User: Which surface of the target does this antibody Fv cover?

The target is a DUF1902 domain-containing protein from Paracoccus: MSEAPIVVKVGWDGGAGVWVATSDDVRGLAVEADDFAKLNEKVKLALYDLIELNGFPHKGDEIPLNLVKEDTLSFAECA

The starting binder is: VH: EVQLVESGGGLVQPGGSLRLSCAASEISFSKRLLRWVRQAPGKGLEWVSDILESGVTWYADSVKGRFSISRDNSKNTMYLQMSDLRAEDTAVYYCARGTREAPFGMAVWGQGTTVTVSS VL: DIQMTQSPASLSASVGDRVTISCQASQDILSFLNWYQHKPGRAPKLLIFDASNLYTGVPSRFSGSGSGTHFTLTISSLQPEDIATYYCLQESGIPHTFGGGTKVEIK

Co-folded model of the target and the binder:
């Protein structure tokens, strides 16, 4: 019954010096920015248009959005 | 019927600048993806740039940092500002747009405008 | 960047022949592949969108199939007006990339 959230994967591209956001849920979402706040704003702007272009079904005035950044904790044996 | 009309092509020297325009005949730009595609002489098609109604843009690697796509909603027109032009930018430039049936497909095209970058 | 390898680069066939053109993507693009027909001096024309959907107004002799990394465009019975160069375009990743094109000629 409840809508599953749109999942946006966020990562840092050290080579390009930008944050990158993509989604397997929404065709065409591939944005970047040098600042995370700018990235988040671009993601929302792009999603409004891309949801309409894709014909993405939604029932309410709101669609849940998950911005997901995965990171790795390294565990050194000796400090 | 929806029509796209490009203008602004011409002859320009390397390092020069040029602005292409694409005007739509209908308000069918209502949340449509607008696009530029080019074809260099003797070469295949190459995607150049996209713009959403919201102003979010994307560029091919070959033009990133040199070309700027923009949109003027009050004039129902899209632009491609080209700077630091190089010989390899010589091409026919097409504007294109999706339809309701194929929102990401390019079913509506202009006739193209020719850009020649030559000494 | 996603590379699109289109084959053959050219072909020659007789009127009425079945013609098949393929595109191979360097990574999974799901079904986000479109086919275009391009004749010299004219704007490209959309034939197939999202791998297999025939665009309205395109003759039914055209069809598309495939998903993932391998895609085909088929012309079931080649006609004289089908002389053109055919391009695939992936729209799964940025930058969007065309295949190198397949030039189709009549013997």
């Amino acid at each position: 019954m409840s809508e599953a959230p749109i999942v946006v994967k966020v990562g840092w591209d050290g080579g390009a010096g930008v944050w990158v956001a993509t989604s397997d849920d929404v065709r065409g979402l591939a944005v970047e920015a040098d600042d995370f706040a700018k990235l988040n704003e671009k993601v929302k702007l792009a999603l409004y248009d891309l949801i309409e272009l894709n014909g993405f079904p939604h029932k309410g005035d709101e669609i849940p959005l998950n911005l997901v950044k995965e990171d790795t904790l390294s565990f050194a044996e000796c400090a | 019927e929806v029509q796209l009309v490009e203008s602004g092509g011409g002859l320009v020297q390397p390092g020069g600048s040029l602005r292409l325009s694409c005007a739509a005949s209908e308000i069918s730009f209502s949340k449509r993806l607008l696009r530029w595609v080019r074809q260099a002489p003797g070469k295949g098609l190459e995607w150049v740039s996209d713009i959403l109604e919201s102003g979010v843009t994307w560029y091919a690697d070959s033009v990133k940092g040199r070309f700027s796509i923009s949109r003027d909603n009050s004039k129902n027109t899209m632009y491609l500002q080209m700077s630091d032009l190089r010989a390899e930018d010589t091409a026919v430039y097409y504007c294109a747009r999706g339809t309701r049936e194929a929102p990401f497909g390019m079913a509506v095209w202009g006739q193209g405008t020719t850009v020649t970058v030559s000494s | 960047d996603i590379q699109m390898t289109q084959s053959p680069a050219s072909l020659s066939a007789s009127v009425g022949d079945r013609v098949t053109i393929s595109c191979q993507a360097s990574q999974d693009i799901l079904s986000f592949l479109n086919w275009y027909q391009h004749k010299p001096g004219r704007a490209p024309k959309l034939l197939i969108f999202d791998a297999s959907n025939l665009y309205t107004g395109v003759p039914s002799r055209f069809s598309g199939s495939g998903s993932g990394t391998h895609f085909t465009l088929t012309i079931s019975s080649l006609q004289p007006e089908d002389i053109a160069t055919y391009y695939c375009l992936q729209e799964s990743g940025i930058p969007h990339t065309f295949g190198g094109g397949t030039k189709v000629e009549i013997k």

Expert: It covers a helical face running from Lys42 to Asn54, plus a neighbouring loop and strand from Arg27 to Glu32. Target residues have no prefix, while H: and L: mark the binder's heavy and light chains, each numbered sequentially. All structures and binding changes here are computed, not measured.

User: The starting design is our template until something beats it. The first trial is H:Phe104Leu + L:Asp50Ala. Is binding worse or better?

Expert: H:Phe104, in CDR-H3, lies against Arg27, Leu50, Leu53 and Asn54, and L:Asp50, in CDR-L2, forms a salt bridge with Arg27. Predicted binding is worse. No reliable bound arrangement emerges, so the cause could be lost aromatic packing, lost charge pairing or both.

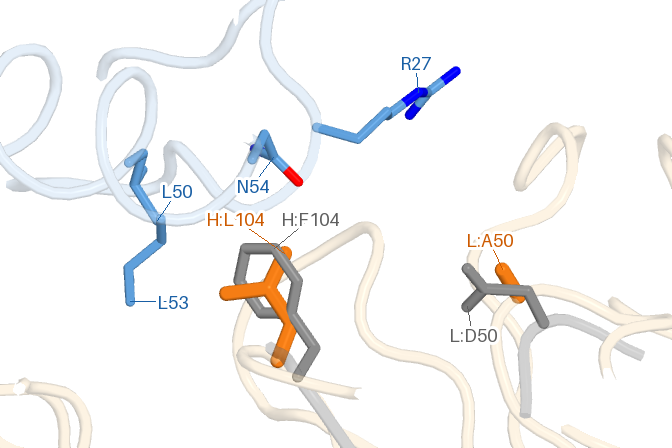
H:Phe104Leu + L:Asp50Ala, with old side chains gray, new ones orange, and target residues Arg27, Leu50, Leu53 and Asn54 blue. In every panel, a dashed line is a polar contact in that particular model; the text counts only contacts that most of the models share.

User: Classify H:Leu52Phe + H:Trp58Met as affinity-enhancing, affinity-reducing or neutral.

Expert: Both sit in CDR-H2. H:Leu52 rests on Ala46, Asp49 and Leu50, while H:Trp58 touches Ala30 and hydrogen-bonds to its backbone. The pair is predicted to be affinity-reducing. Its placement is uncertain, but phenylalanine may crowd the helix, and methionine cannot donate tryptophan's hydrogen bond.

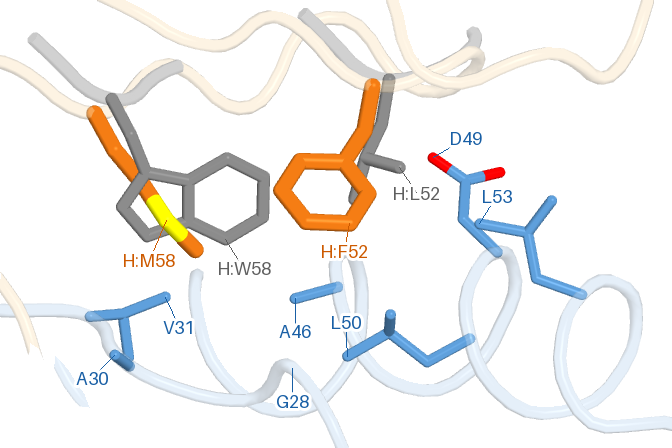
H:Leu52Phe + H:Trp58Met near Ala30, Ala46, Asp49 and Leu50.

User: If we swap in H:Phe104Ile, does the binder hold on any differently?

Expert: This replaces the ring spanning Arg27, Leu50, Leu53 and Asn54. Yes, it is predicted to lose hold. The variant cannot be placed with confidence; a shorter, branched side chain probably fails to reach both loop and helix.

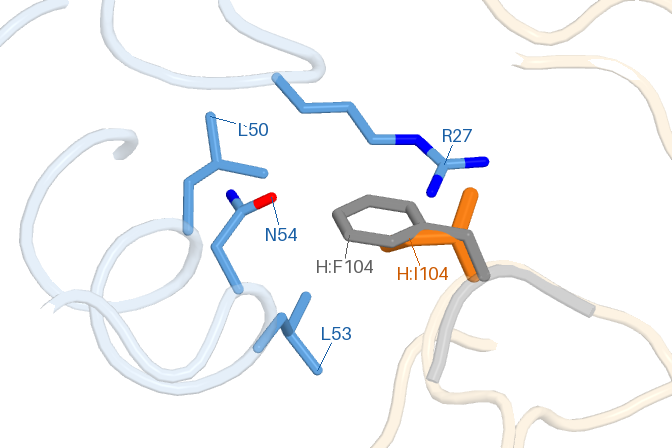
H:Phe104Ile laid onto the template's pose, beside Arg27, Leu50, Leu53 and Asn54.

User: How does H:Lys31His affect the thermodynamic favourability of binding?

Expert: H:Lys31, in CDR-H1, only grazes Glu52 and Leu53. Computed favourability is essentially unaffected, so the template stays. Histidine brushes the same residues, suggesting that neither side chain contributes much here.

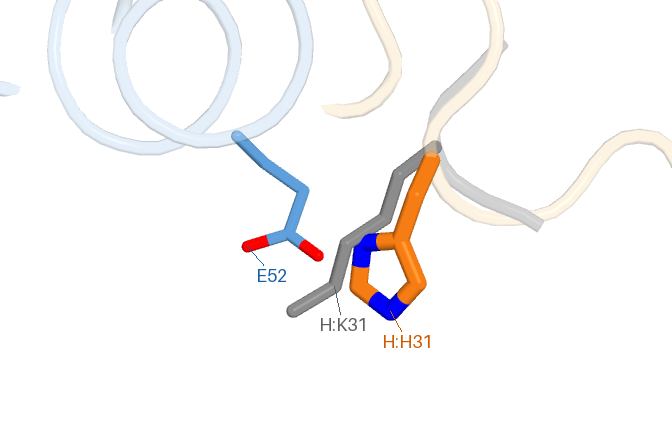
H:Lys31His beside Glu52.

User: Should H:Phe104Leu on its own be avoided?

Expert: The ring against Arg27 and the helix goes again, but L:Asp50 remains. Yes, predicted binding drops. There is again no dependable pose. With leucine and isoleucine both falling short, the site seems to need a broad aromatic face more than hydrophobicity alone.

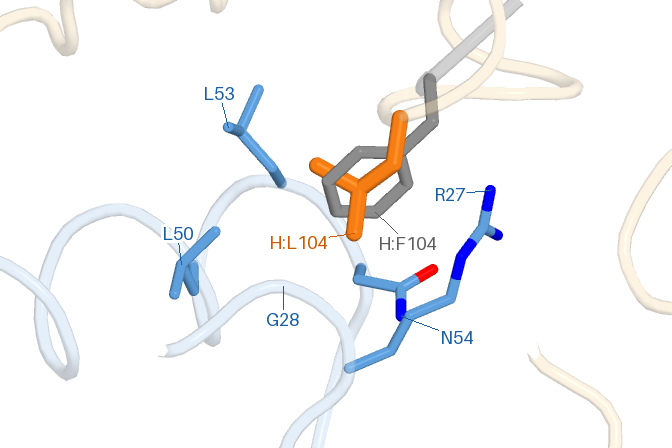
H:Phe104Leu with Arg27, Gly28, Leu50, Leu53 and Asn54.

User: Is L:Phe32Ile worth pursuing?

Expert: L:Phe32, in CDR-L1, leans on Arg27. Not for binding, which is predicted to stay about the same, so the substitution is left out. Isoleucine also meets Arg27, so this contact apparently does not require a ring.

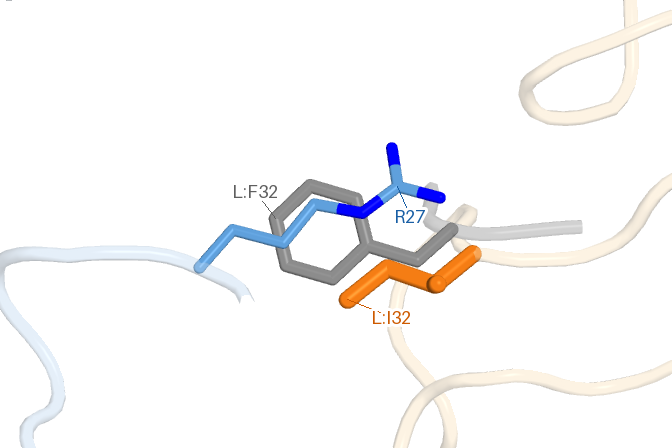
L:Phe32Ile beside Arg27.

User: Is binding worse or better with H:Leu33Ile + H:Ser54Arg?

Expert: H:Leu33, in CDR-H1, scarcely reaches Leu53. H:Ser54, in CDR-H2, touches Leu45 and hydrogen-bonds to Asp49 through both backbone and side chain. Predicted binding is better, and this becomes the template.

H:Ile33 now sits against Leu53. H:Arg54 keeps the backbone bond, lies along Leu45, Tyr48 and Asp49, and forms a salt bridge with Asp49. Arginine's long stem and positive tip plausibly suit this mixed hydrophobic and acidic patch, though either substitution could supply the gain.

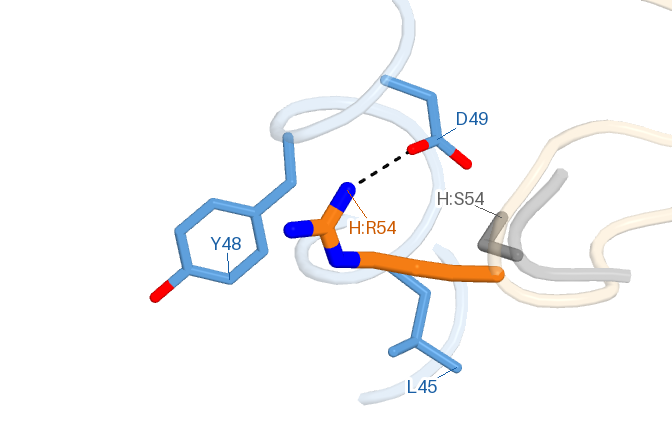
H:Ser54Arg with Leu45, Tyr48 and Asp49.

User: How would you classify H:Leu52Val + H:Pro103Thr + L:Phe32Leu: enhancing, reducing or neutral?

Expert: H:Leu52 contacts Ala46, Asp49 and Leu50, H:Pro103 in CDR-H3 skims Leu53, and L:Phe32 meets Arg27. The set is predicted to be strongly affinity-reducing. No trustworthy pose shows why. Valine may be too short for the helix, and losing proline may loosen CDR-H3, but the effects cannot be separated.

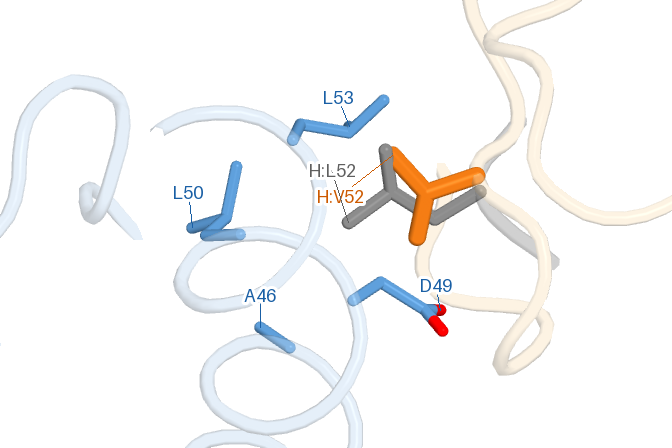
H:Leu52Val laid onto the template's pose, with Ala46, Asp49, Leu50 and Leu53.

User: With H:Arg32Asn swapped in, does the binder hold on any differently?

Expert: H:Arg32, in CDR-H1, makes no lasting contact with the target. Yes, the variant is predicted to hold on better, and it becomes the template.

Asparagine makes no lasting contact either. Elsewhere, the salt bridge from framework residue H:Lys64 to Glu32 disappears, and H:Glu53 comes near the similarly charged Asp49. These contacts do not explain the gain.

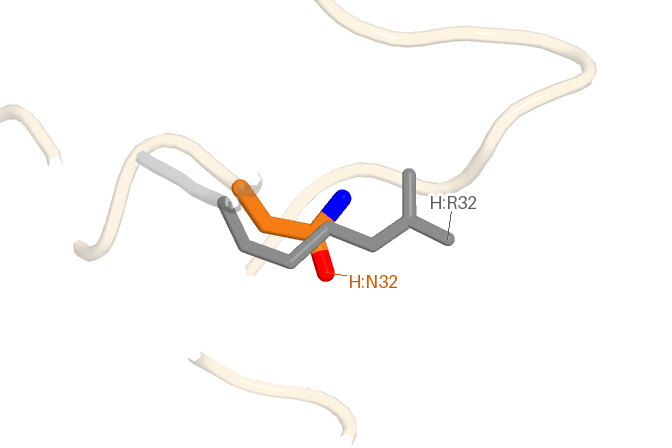
H:Arg32Asn, with no target residue close enough to draw.

User: What does H:Lys31His + H:Arg100Asp do to the favourability of binding?

Expert: H:Lys31 just brushes Leu53, and H:Arg100, in CDR-H3, has no consistent target partner. Computed favourability goes down sharply.

H:His31 touches and hydrogen-bonds to Glu52, while H:Asp100 remains unengaged, so direct contacts do not account for the loss. Histidine alone is neutral on the starting template, which casts suspicion on the charge reversal. It might disturb CDR-H3 or be unfavourable near the acidic helix.

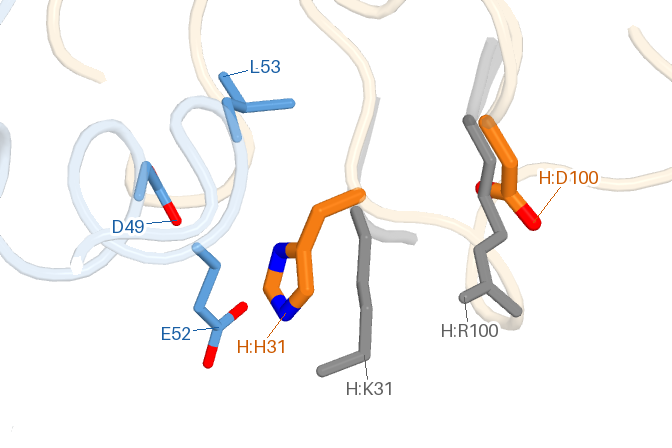
H:Lys31His + H:Arg100Asp with Asp49, Glu52 and Leu53.

User: Should H:Arg54Ile be avoided?

Expert: H:Arg54 runs along Leu45 and Tyr48 and holds Asp49 by a salt bridge and a backbone hydrogen bond. Yes, predicted binding drops steeply. The variant has no convincing bound position. Both serine and arginine offer Asp49 a polar side chain, whereas isoleucine would put branched, nonpolar bulk beside that charge, a likely reason for the loss.

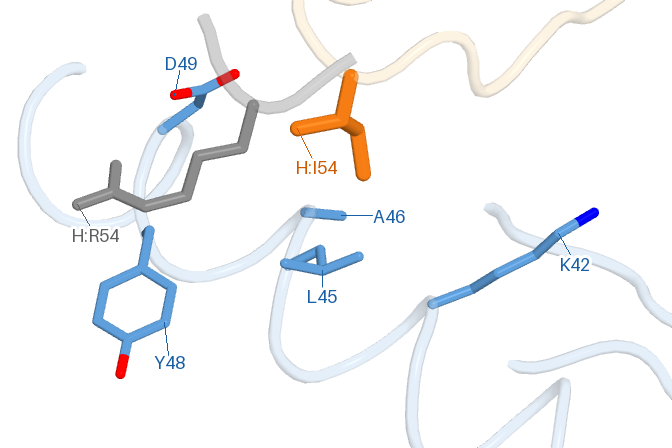
H:Arg54Ile with Lys42, Leu45, Ala46, Tyr48 and Asp49.

User: Is H:Ser30Arg + H:Glu53Pro + H:Thr57Ser worth pursuing?

Expert: H:Ser30 in CDR-H1 and H:Thr57 in CDR-H2 have no stable target contacts. H:Glu53, in CDR-H2, makes a backbone hydrogen bond to Asp49 but also puts a negative charge beside it. Yes, the variant is predicted to bind better, and it becomes the template.

H:Pro53 rests against Asp49 without that hydrogen bond, and the other two positions remain unengaged. Relief of charge repulsion is a plausible reason, perhaps with a stiffer loop, although no trial isolates the proline.

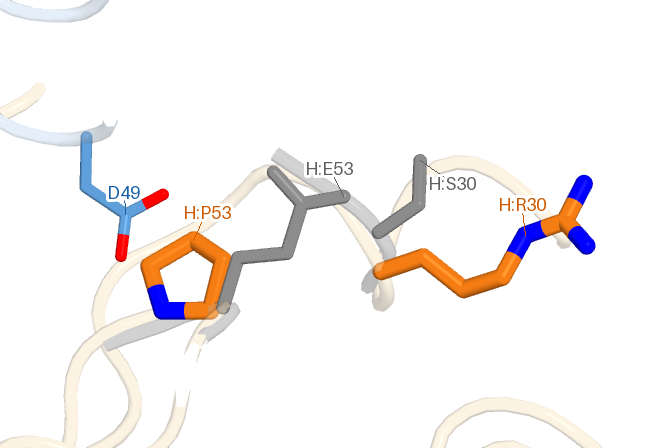
H:Glu53Pro + H:Ser30Arg, shown with Asp49.

User: Is binding worse or better with H:Lys31His + H:Trp58Gly?

Expert: H:Lys31 grazes Leu53, while H:Trp58 covers Ala30 and Val31 and hydrogen-bonds to the Ala30 backbone. Predicted binding is worse.

H:His31 only skims Glu52 and Leu53. H:Gly58 loses the strand contacts, although L:Ile94 now touches Ala30. Removing tryptophan's large surface and hydrogen bond is the likelier cause, given histidine's earlier neutrality.

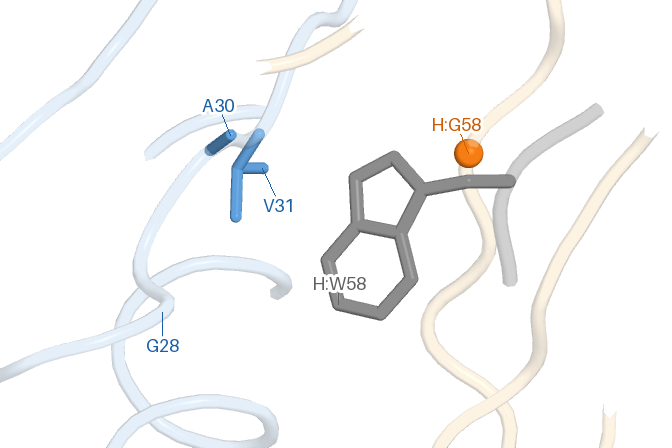
H:Trp58Gly with Gly28, Ala30 and Val31.

User: Classify H:Arg54Gln + H:Phe104Arg + L:Phe32Asp by its effect on affinity.

Expert: H:Arg54 engages Leu45, Tyr48 and Asp49, H:Phe104 spans Arg27 and the helix, and L:Phe32 also touches Arg27. The combination is predicted to be strongly affinity-reducing. Its geometry is unresolved, and several causes are possible. Glutamine cannot form the salt bridge, H:Arg104 could repel Arg27, and L:Asp32 gives up nonpolar surface despite its complementary charge.

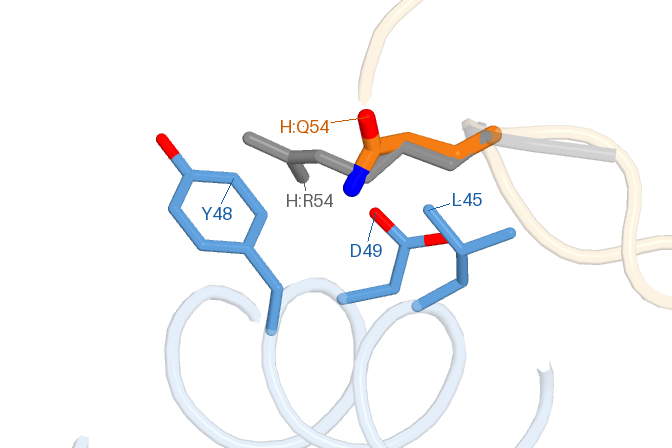
H:Arg54Gln with Leu45, Tyr48 and Asp49.

User: If we swap in L:Ser31Gly + L:Ser92Gly, does the hold change?

Expert: These serines, in CDR-L1 and CDR-L3, have no persistent target contact. Not really; predicted binding is much as before, and the template stays. The glycines do not engage the target either, and any added flexibility appears tolerated.

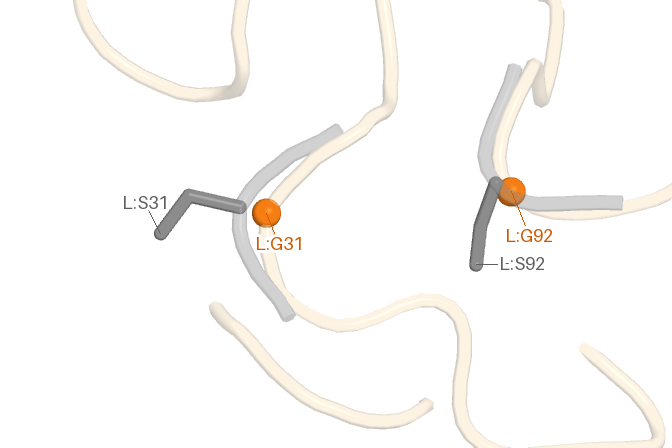
L:Ser31Gly + L:Ser92Gly, with no target residue near enough to draw.

User: Which design comes out best overall?

Expert: It carries H:Ser30Arg + H:Arg32Asn + H:Leu33Ile + H:Glu53Pro + H:Ser54Arg + H:Thr57Ser. It is predicted to bind far better than the start, with moderate confidence in the modelled interface.

Its sequence is: VH: EVQLVESGGGLVQPGGSLRLSCAASEISFRKNILRWVRQAPGKGLEWVSDILPRGVSWYADSVKGRFSISRDNSKNTMYLQMSDLRAEDTAVYYCARGTREAPFGMAVWGQGTTVTVSS VL: DIQMTQSPASLSASVGDRVTISCQASQDILSFLNWYQHKPGRAPKLLIFDASNLYTGVPSRFSGSGSGTHFTLTISSLQPEDIATYYCLQESGIPHTFGGGTKVEIK

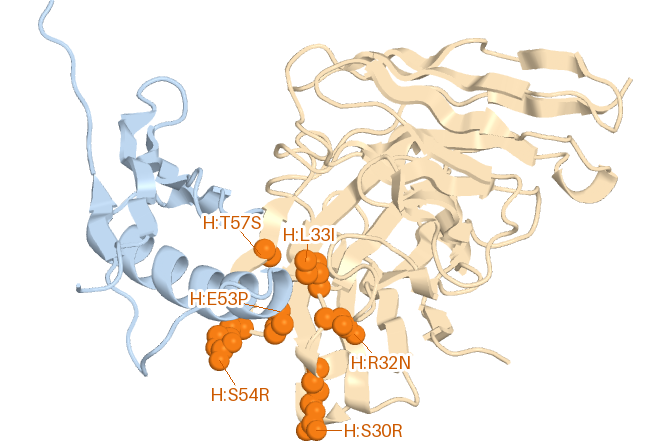
The final complex, with the target pale blue, the binder pale orange and side chains that differ from the start as orange spheres.

User: What does this target want from a binder?

Expert: Along the helix, the predictions favour nonpolar packing combined with a partner for Asp49. H:Arg54 supplies both, with uncharged H:Pro53 beside it. H:Leu52 and H:Val56 cover the patch around Leu45, Ala46 and Leu50, while H:Ile33 and H:Pro103 meet Leu53, though none of these nonpolar residues is tested alone.

At the loop and strand, they favour an aromatic ring at H:104 and probably tryptophan at H:58 for the Ala30 backbone. Arg27 is flanked by acidic L:Asp50 and a hydrophobic side chain at L:32, where phenylalanine and isoleucine serve about equally. Away from the contacts, asparagine is preferred to arginine at H:32, for unclear reasons.

The predictions argue most directly against leucine or isoleucine at H:104 and isoleucine at H:54. Combined substitutions also suggest caution about resizing H:Leu52, replacing H:Trp58, or placing negative charge at H:53 or H:100.